Side-chain choices for a minibinder against 5-hydroxyisourate hydrolase

A histidine on one strand of the target sits between a patch of leucines and a charged arginine, so a binder has to satisfy polar and greasy neighbors at close quarters. The target is 5-hydroxyisourate hydrolase from Bacillaceae, and the binder has 71 residues. All structures and binding outcomes here are computed, with no experimental measurements behind them.

Target sequence: MSGKLTTHVLDTSIGRPASGILVELWRYEPKAGEFQKICEGRVKENGRFDKPLLEGTEMRTGRYEMLFHVYDYFQSQEVYQTEPPFYNVIPVSFGIADAAEHYHVPLLIAPGGYSTYRGS

Starting binder: DAADELREFLRHALEFIEQYGGDDEADNLKRLLRYVLEEIDEGEDEDEIRDEIDMLIFLVRDFMRAHRERQ

That histidine is the target's His8. The binder's second helix lies along the target's Leu10 to Pro17, while its third covers His8, Arg48, His104, Leu108 and Tyr117. Each step edits the parent, meaning the best design so far, and is compared with it. Edited residues are always the binder's.

Swap in serine in place of Tyr35 and the binder ends up weaker in the prediction. The tyrosine, on helix 2, packs against the target's His8, Leu10 and Pro17 and hydrogen bonds to His8 and the Asn46 backbone. Serine yields no reliable docked structure, probably because it is too small to span that surface.

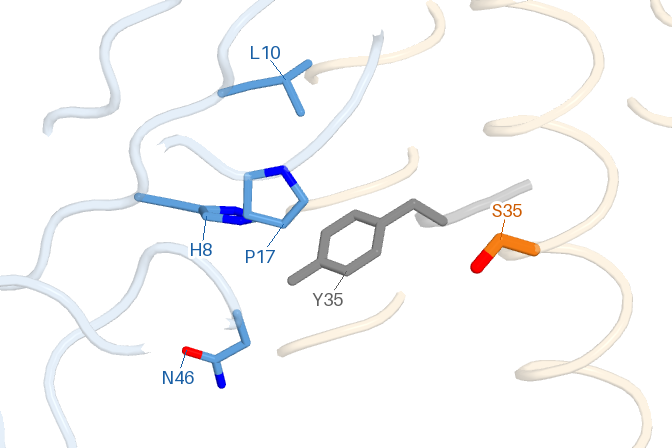
Serine in place of Tyr35 near the target's His8, Leu10, Pro17 and Asn46, with the old side chain gray, the new one orange and target residues blue. The close-ups each come from a single predicted structure, whose polar contacts are dashed; a bond that most other predictions lack is treated as absent in the text.

Looking at asparagine in place of Asp51 with tryptophan in place of Met55, the predicted verdict is unfavorable. On helix 3, Asp51 rests on the target's His104, and Met55 against Pro106, Leu108, Thr116 and Tyr117. The variant cannot be placed with confidence. A rigid indole may crowd that spot, but neither edit is tested alone.

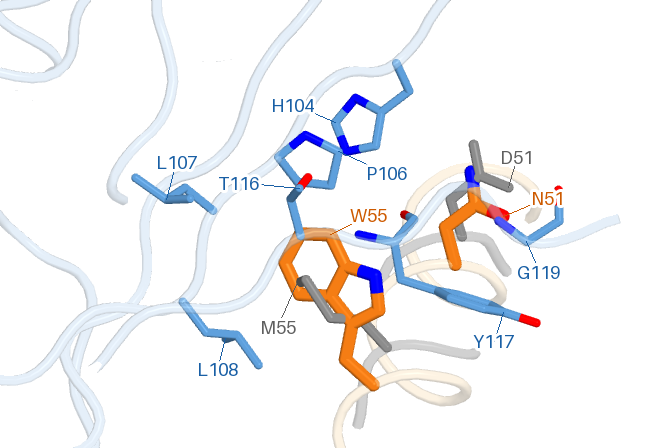
Asparagine at 51 and tryptophan at 55 near the target's His104, Pro106, Leu108 and Tyr117.

With arginine in place of Glu52 and methionine in place of Leu56, the modelled interface is likely worse than the parent's. Glu52 hydrogen bonds to the target's His8 and His104 and forms a salt bridge with its Arg48. Arginine puts a positive charge beside Arg48 instead, a plausible source of repulsion. Met56 also gives up leucine's contact with the target's Leu108 and only grazes Leu10.

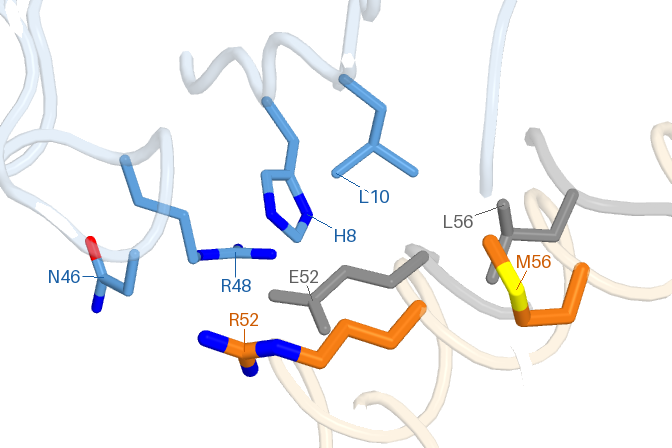
Arginine at 52 and methionine at 56 near the target's His8, Leu10 and Arg48, with the old binder laid onto the new pose.

After arginine in place of Glu44, asparagine in place of Asp51 and arginine in place of Leu56, the binder is predicted to bind far more loosely. No trustworthy pose emerges. The edits remove two acids, including loop residue Glu44 near the target's Arg48, and put a charge where leucine met the target's Leu108. Any of these could contribute.

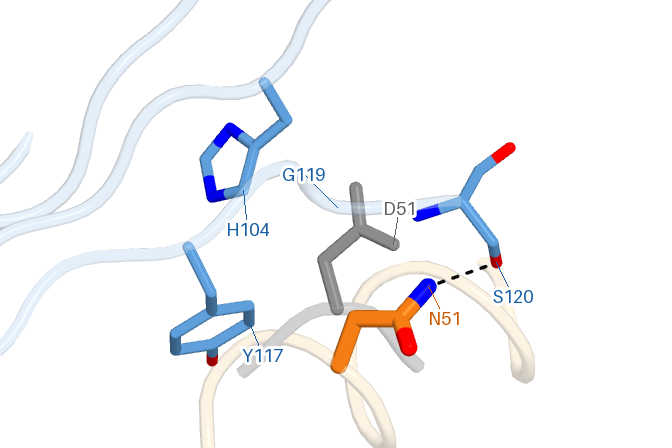
Asparagine in place of Asp51 near the target's His104, Tyr117, Gly119 and Ser120.

For proline in place of Arg31, leucine in place of Tyr35 and arginine in place of Asp45, the computed binding outlook is very negative. Arg31 hydrogen bonds to the target's Ile14 backbone, and Asp45 pairs with its Lys4. Both interactions are given up along with the tyrosine ring, and proline tends to disrupt a helix. The model finds no dependable pose.

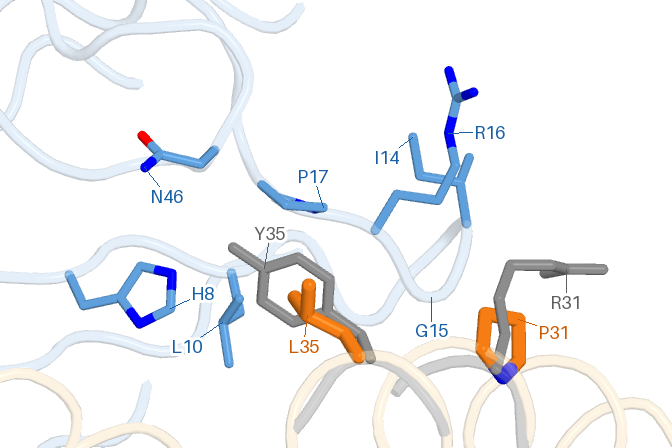
Proline at 31 and leucine at 35 near the target's Ile14, Gly15, Arg16 and Pro17, with the variant laid onto the earlier pose.

Swap in alanine in place of Met55 and the binder is predicted to bind much like the parent. Alanine keeps the contact with the target's Leu108 but loses Pro106, Thr116 and Tyr117. Methionine's broad packing apparently adds little on balance. The starting design remains the parent.

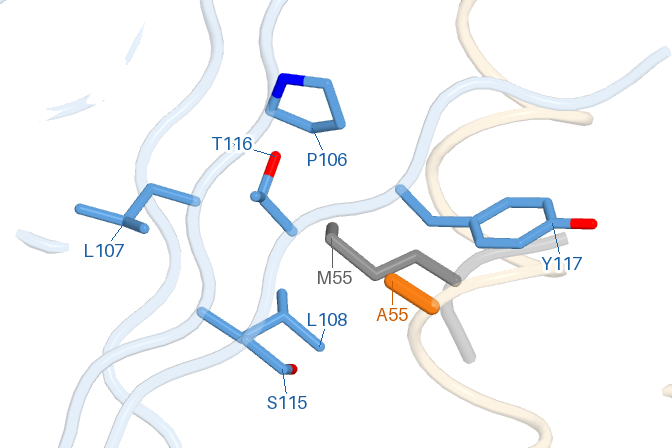
Alanine in place of Met55 near the target's Pro106, Leu108, Thr116 and Tyr117.

Looking at glutamate in place of Leu32, the computed verdict is strongly unfavorable. The leucine, on helix 2, lies against the target's Leu10, Thr12 and Gly15, and the variant has no convincing pose. Burying a carboxylate on this largely nonpolar patch probably costs it water without supplying a compensating charge.

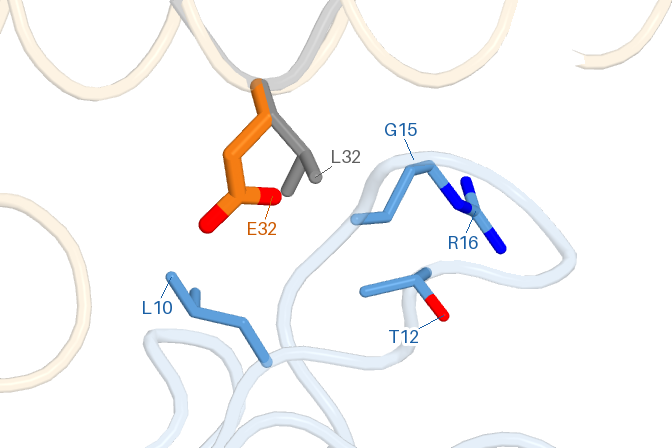
Glutamate in place of Leu32 near the target's Leu10, Thr12 and Gly15, with the variant laid onto the earlier pose.

With tyrosine in place of Leu32, glutamate in place of Asp47 and tyrosine in place of Glu52, the modelled interface is likely better than the parent's. Tyr32 covers the target's Leu10 and Gly15, and Glu47 reaches its Lys4 for a salt bridge where the shorter aspartate had no steady partner. Tyr52 only brushes the target's His8 and Arg48. The pose shifts, with the binder's Asp51 now hydrogen bonding to His8 and its Tyr35 leaving His8 and Leu10 for the target's Arg16. The credit cannot be divided, and all three edits carry forward.

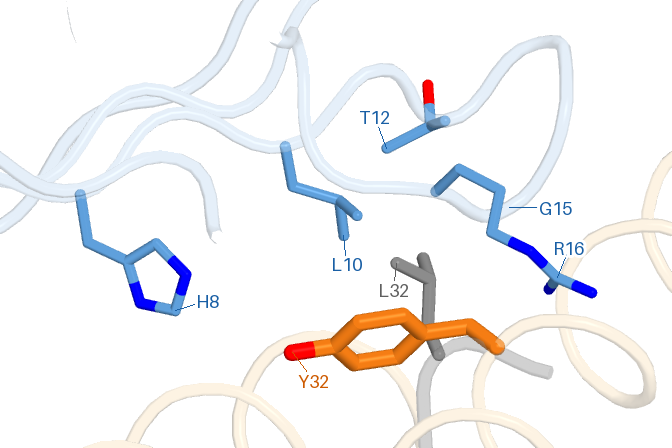
Tyrosine in place of Leu32 near the target's Leu10, Thr12 and Gly15.

After phenylalanine in place of Tyr35 and asparagine in place of Glu48, the binder is expected to bind more loosely. Phe35 keeps the target's Pro17 but loses Arg16. The binder's Asn48 still meets the target's Arg48, though through a hydrogen bond instead of a salt bridge. Either the reduced packing or the missing charge could be responsible.

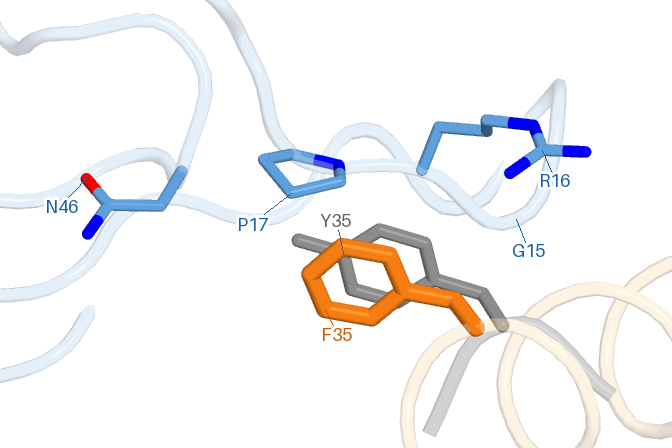
Phenylalanine in place of Tyr35 near the target's Arg16, Pro17 and Asn46.

For glutamate in place of Met55, the predicted binding outlook is positive. In the shifted pose, methionine packs on the target's His8, Leu10 and Leu108. Glutamate keeps Leu108 and takes over the hydrogen bond to His8 from the binder's Asp51, while the binder's Leu59 picks up Leu10. It seems to suit this mixed surface by offering a carbon stem to the leucine and a polar tip to the histidine. This becomes the parent.

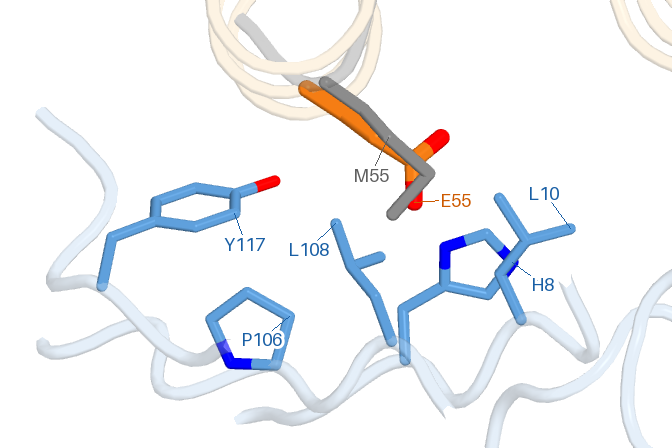
Glutamate in place of Met55 near the target's His8, Leu10 and Leu108.

Swap in leucine in place of both Glu47 and Glu55 and the binder is predicted to end up much weaker. Leu47 loses the salt bridge to the target's Lys4 and hardly reaches Ser120. Leu55 packs on the target's Leu10 and Leu108 but cannot hydrogen bond to His8. The binder's Asp51 resumes that bond, which apparently does not make up for losing both acids.

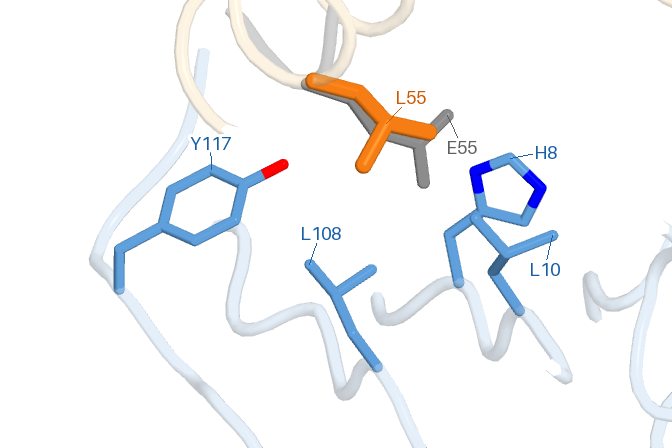
Leucine in place of Glu55 near the target's His8, Leu10 and Leu108.

Looking at aspartate in place of Asn28, methionine in place of Tyr32 and leucine in place of Glu55, the modelled verdict is strongly unfavorable. Asn28 hydrogen bonds to the target's backbone at Thr12 and Ser13, and aspartate lacks its amide donor. The ring over the target's Leu10 and the partner for His8 go too. With no credible pose, these losses cannot be ranked.

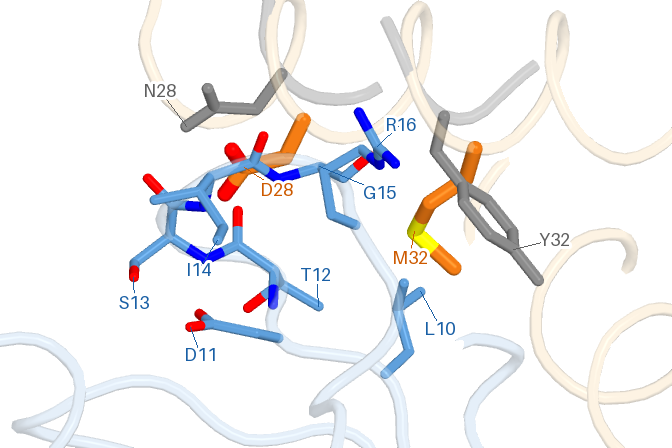
Aspartate at 28 and methionine at 32 near the target's Leu10, Thr12, Ser13 and Gly15, with the variant laid onto the earlier pose.

With phenylalanine in place of Tyr32 and methionine in place of Leu59, the computed interface is likely far worse than the parent's. Phe32 keeps tyrosine's contacts with the target's Leu10 and Gly15, while Met59 leaves the target's Leu10 and Leu108 for Thr12. That points tentatively to position 59, although the contacts do not explain so large a drop.

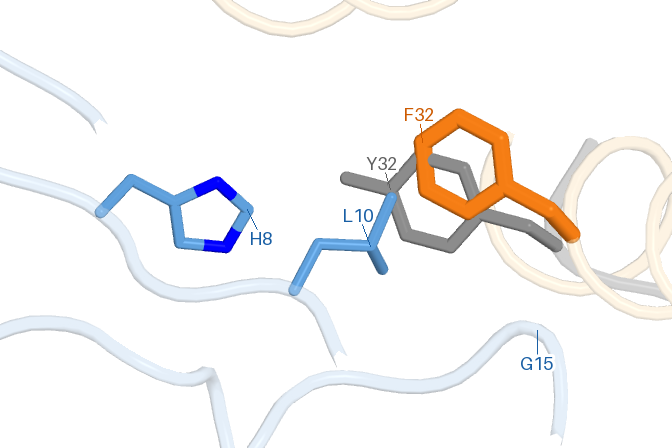
Phenylalanine in place of Tyr32 near the target's His8, Leu10 and Gly15.

After methionine in place of Arg31, leucine in place of Glu55 and methionine in place of Phe58, the binder is predicted to bind much more loosely. Phe58, on helix 3, lies against the target's Leu108, Ser115 and Tyr117. The variant trades that ring for a flexible chain and removes the hydrogen-bonding groups facing the target's Ile14 and His8. Its placement is uncertain, so the cause stays open.

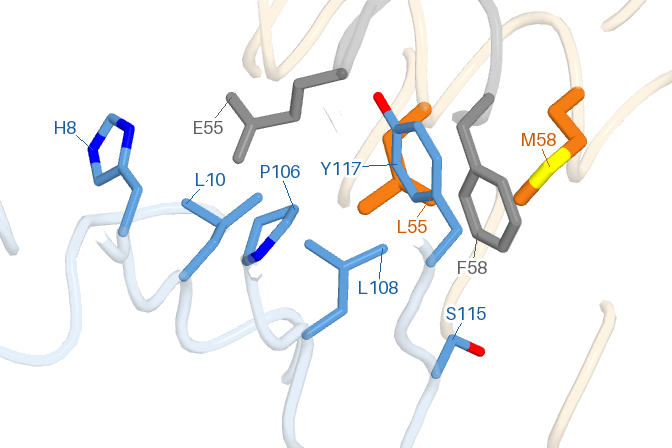
Leucine at 55 and methionine at 58 near the target's His8, Leu108, Ser115 and Tyr117.

For aspartate in place of Glu47 and valine in place of Glu55, the expected binding outlook is very negative. No reliable complex is modelled. Aspartate may fall short of the target's Lys4, as in the starting design, while valine cannot hydrogen bond to the target's His8 and is a poor helix former.

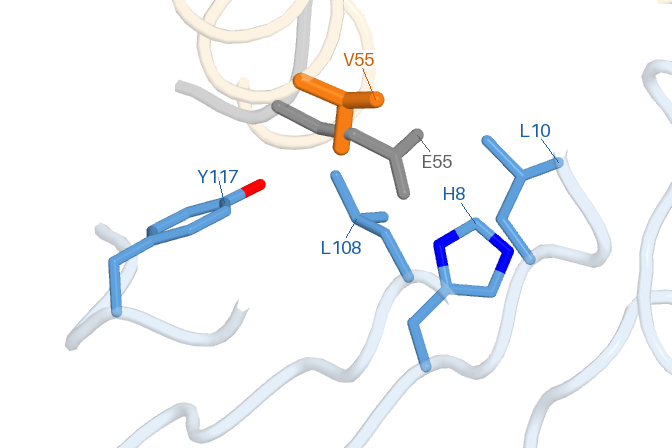
Valine in place of Glu55 near the target's His8, Leu10 and Leu108.

Swap in asparagine in place of Tyr32 and methionine in place of Phe58 and the binder is expected to be far weaker, with no well-defined pose. Each helix loses an aromatic ring, one over the target's Leu10 and the other over its Leu108. A small polar residue at 32 plausibly suits that patch poorly, but the edits are not separated.

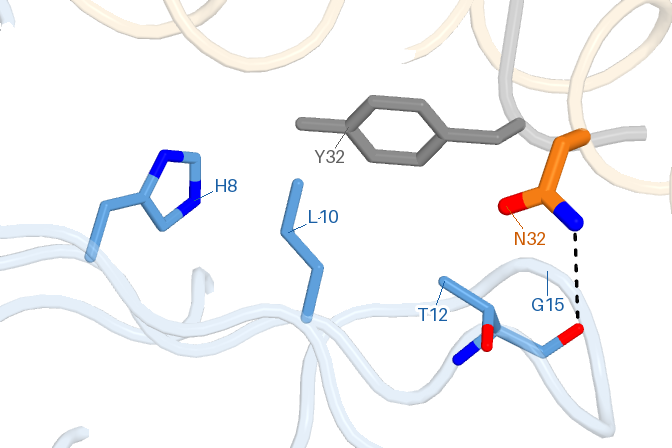
Asparagine in place of Tyr32 near the target's Leu10, Thr12 and Gly15.

Looking at aspartate in place of Glu55, the predicted verdict is unfavorable. Aspartate still hydrogen bonds to the target's His8 and adds bonds to Tyr117, but it loses Leu108, and the binder's Leu59 comes off the target's Leu10. Since the charge is unchanged, glutamate's extra carbon probably matters, letting it reach the histidine while preserving the nonpolar packing.

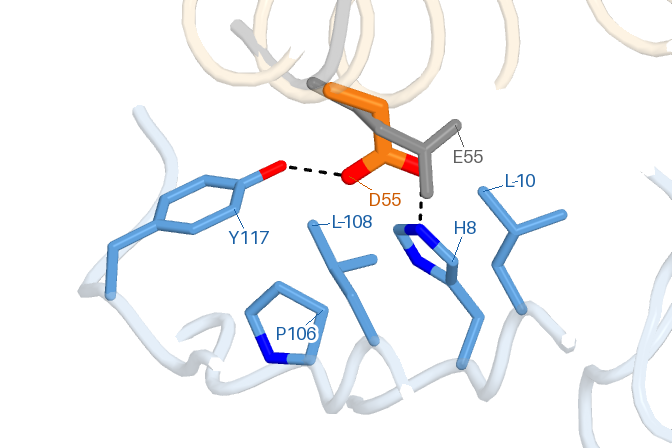
Aspartate in place of Glu55 near the target's His8, Leu108 and Tyr117.

With lysine in place of both Tyr35 and Arg50, plus arginine in place of Asp51, the interface is predicted to be far worse than the parent's. The original residues pack on the target's Pro17, Ser120 and His104, respectively, and the variant cannot be docked with any certainty. Added positive charge near the target's Arg16 and Arg48 is a possible cause, as is the lost ring.

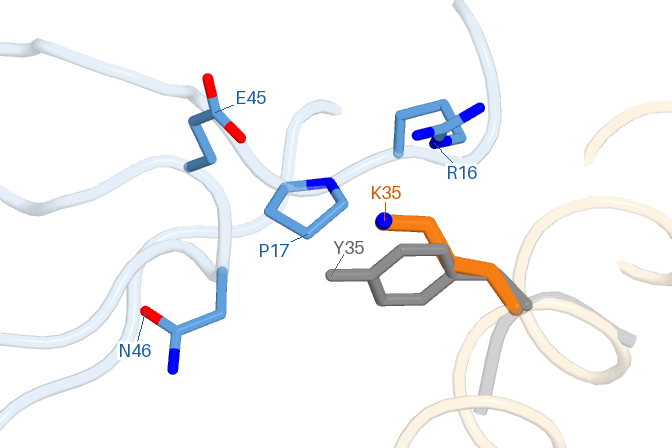
Lysine in place of Tyr35 near the target's Arg16, Pro17 and Asn46, with the variant laid onto the earlier pose.

After tryptophan in place of Tyr35 and glutamate in place of Asp54, the binder is predicted to bind tighter. In the parent, Tyr35 packs only on the target's Pro17, whereas the larger indole also covers Arg16 and Asn46. Glu54 keeps aspartate's hydrogen bonds to the target's Ser120 and adds packing there, though the binder's Arg50 loses Ser120 and its Leu59 loses the target's Leu10. Either edit may supply the gain, and both are kept.

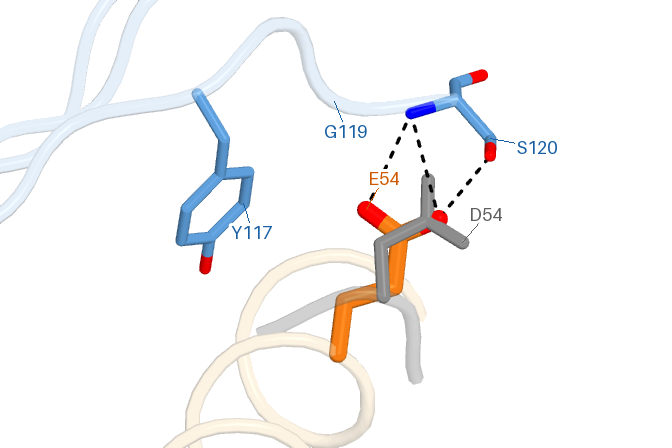
Glutamate in place of Asp54 near the target's Tyr117, Gly119 and Ser120.

That design is the best overall, with a confidently modelled interface and far better predicted binding than the start. It carries Tyr32, Trp35, Glu47, Tyr52, Glu54 and Glu55.

Final binder: DAADELREFLRHALEFIEQYGGDDEADNLKRYLRWVLEEIDEGEDEEEIRDYIEELIFLVRDFMRAHRERQ

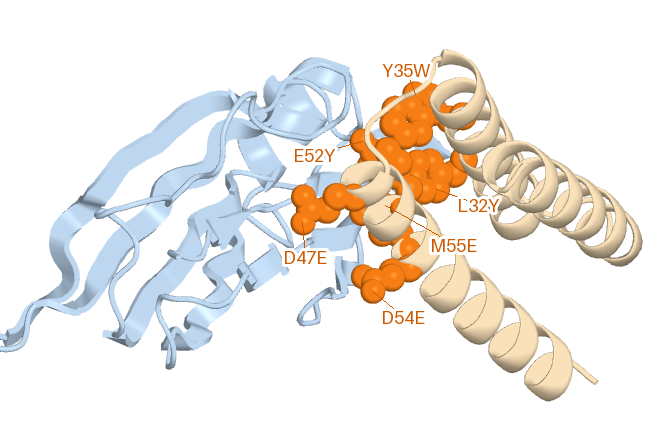
The whole final complex, with the target pale blue, the binder pale orange and side chains that differ from the start as orange spheres.

On the binder's helix 2, the predictions favor a sizable hydrophobic or aromatic residue at 32 over the target's Leu10 and Gly15, and a large ring at 35 against its Arg16 and Pro17. Asn28 and Arg31 bond to the target's backbone from Thr12 to Ile14, though neither is tested alone.

On helix 3, the clearest predicted preference is glutamate at 55, long enough to touch the target's Leu108 while hydrogen bonding to His8. The favored design surrounds it with acids: Glu47 for the target's Lys4, Glu48 and Asp51 for its Arg48, and Glu54 for its Ser120. The binder's Tyr52 packs on the target's His8 and Arg48, and its Phe58 and Leu59 cover Leu108.

Predictions for single edits argue against an acid at 32, a tiny side chain at 35 and a shorter acid at 55. With less certainty, the combined edits suggest avoiding positive charge near the target's Arg48, greasy replacements for the glutamates at 47 and 55, and methionine at 58 or 59.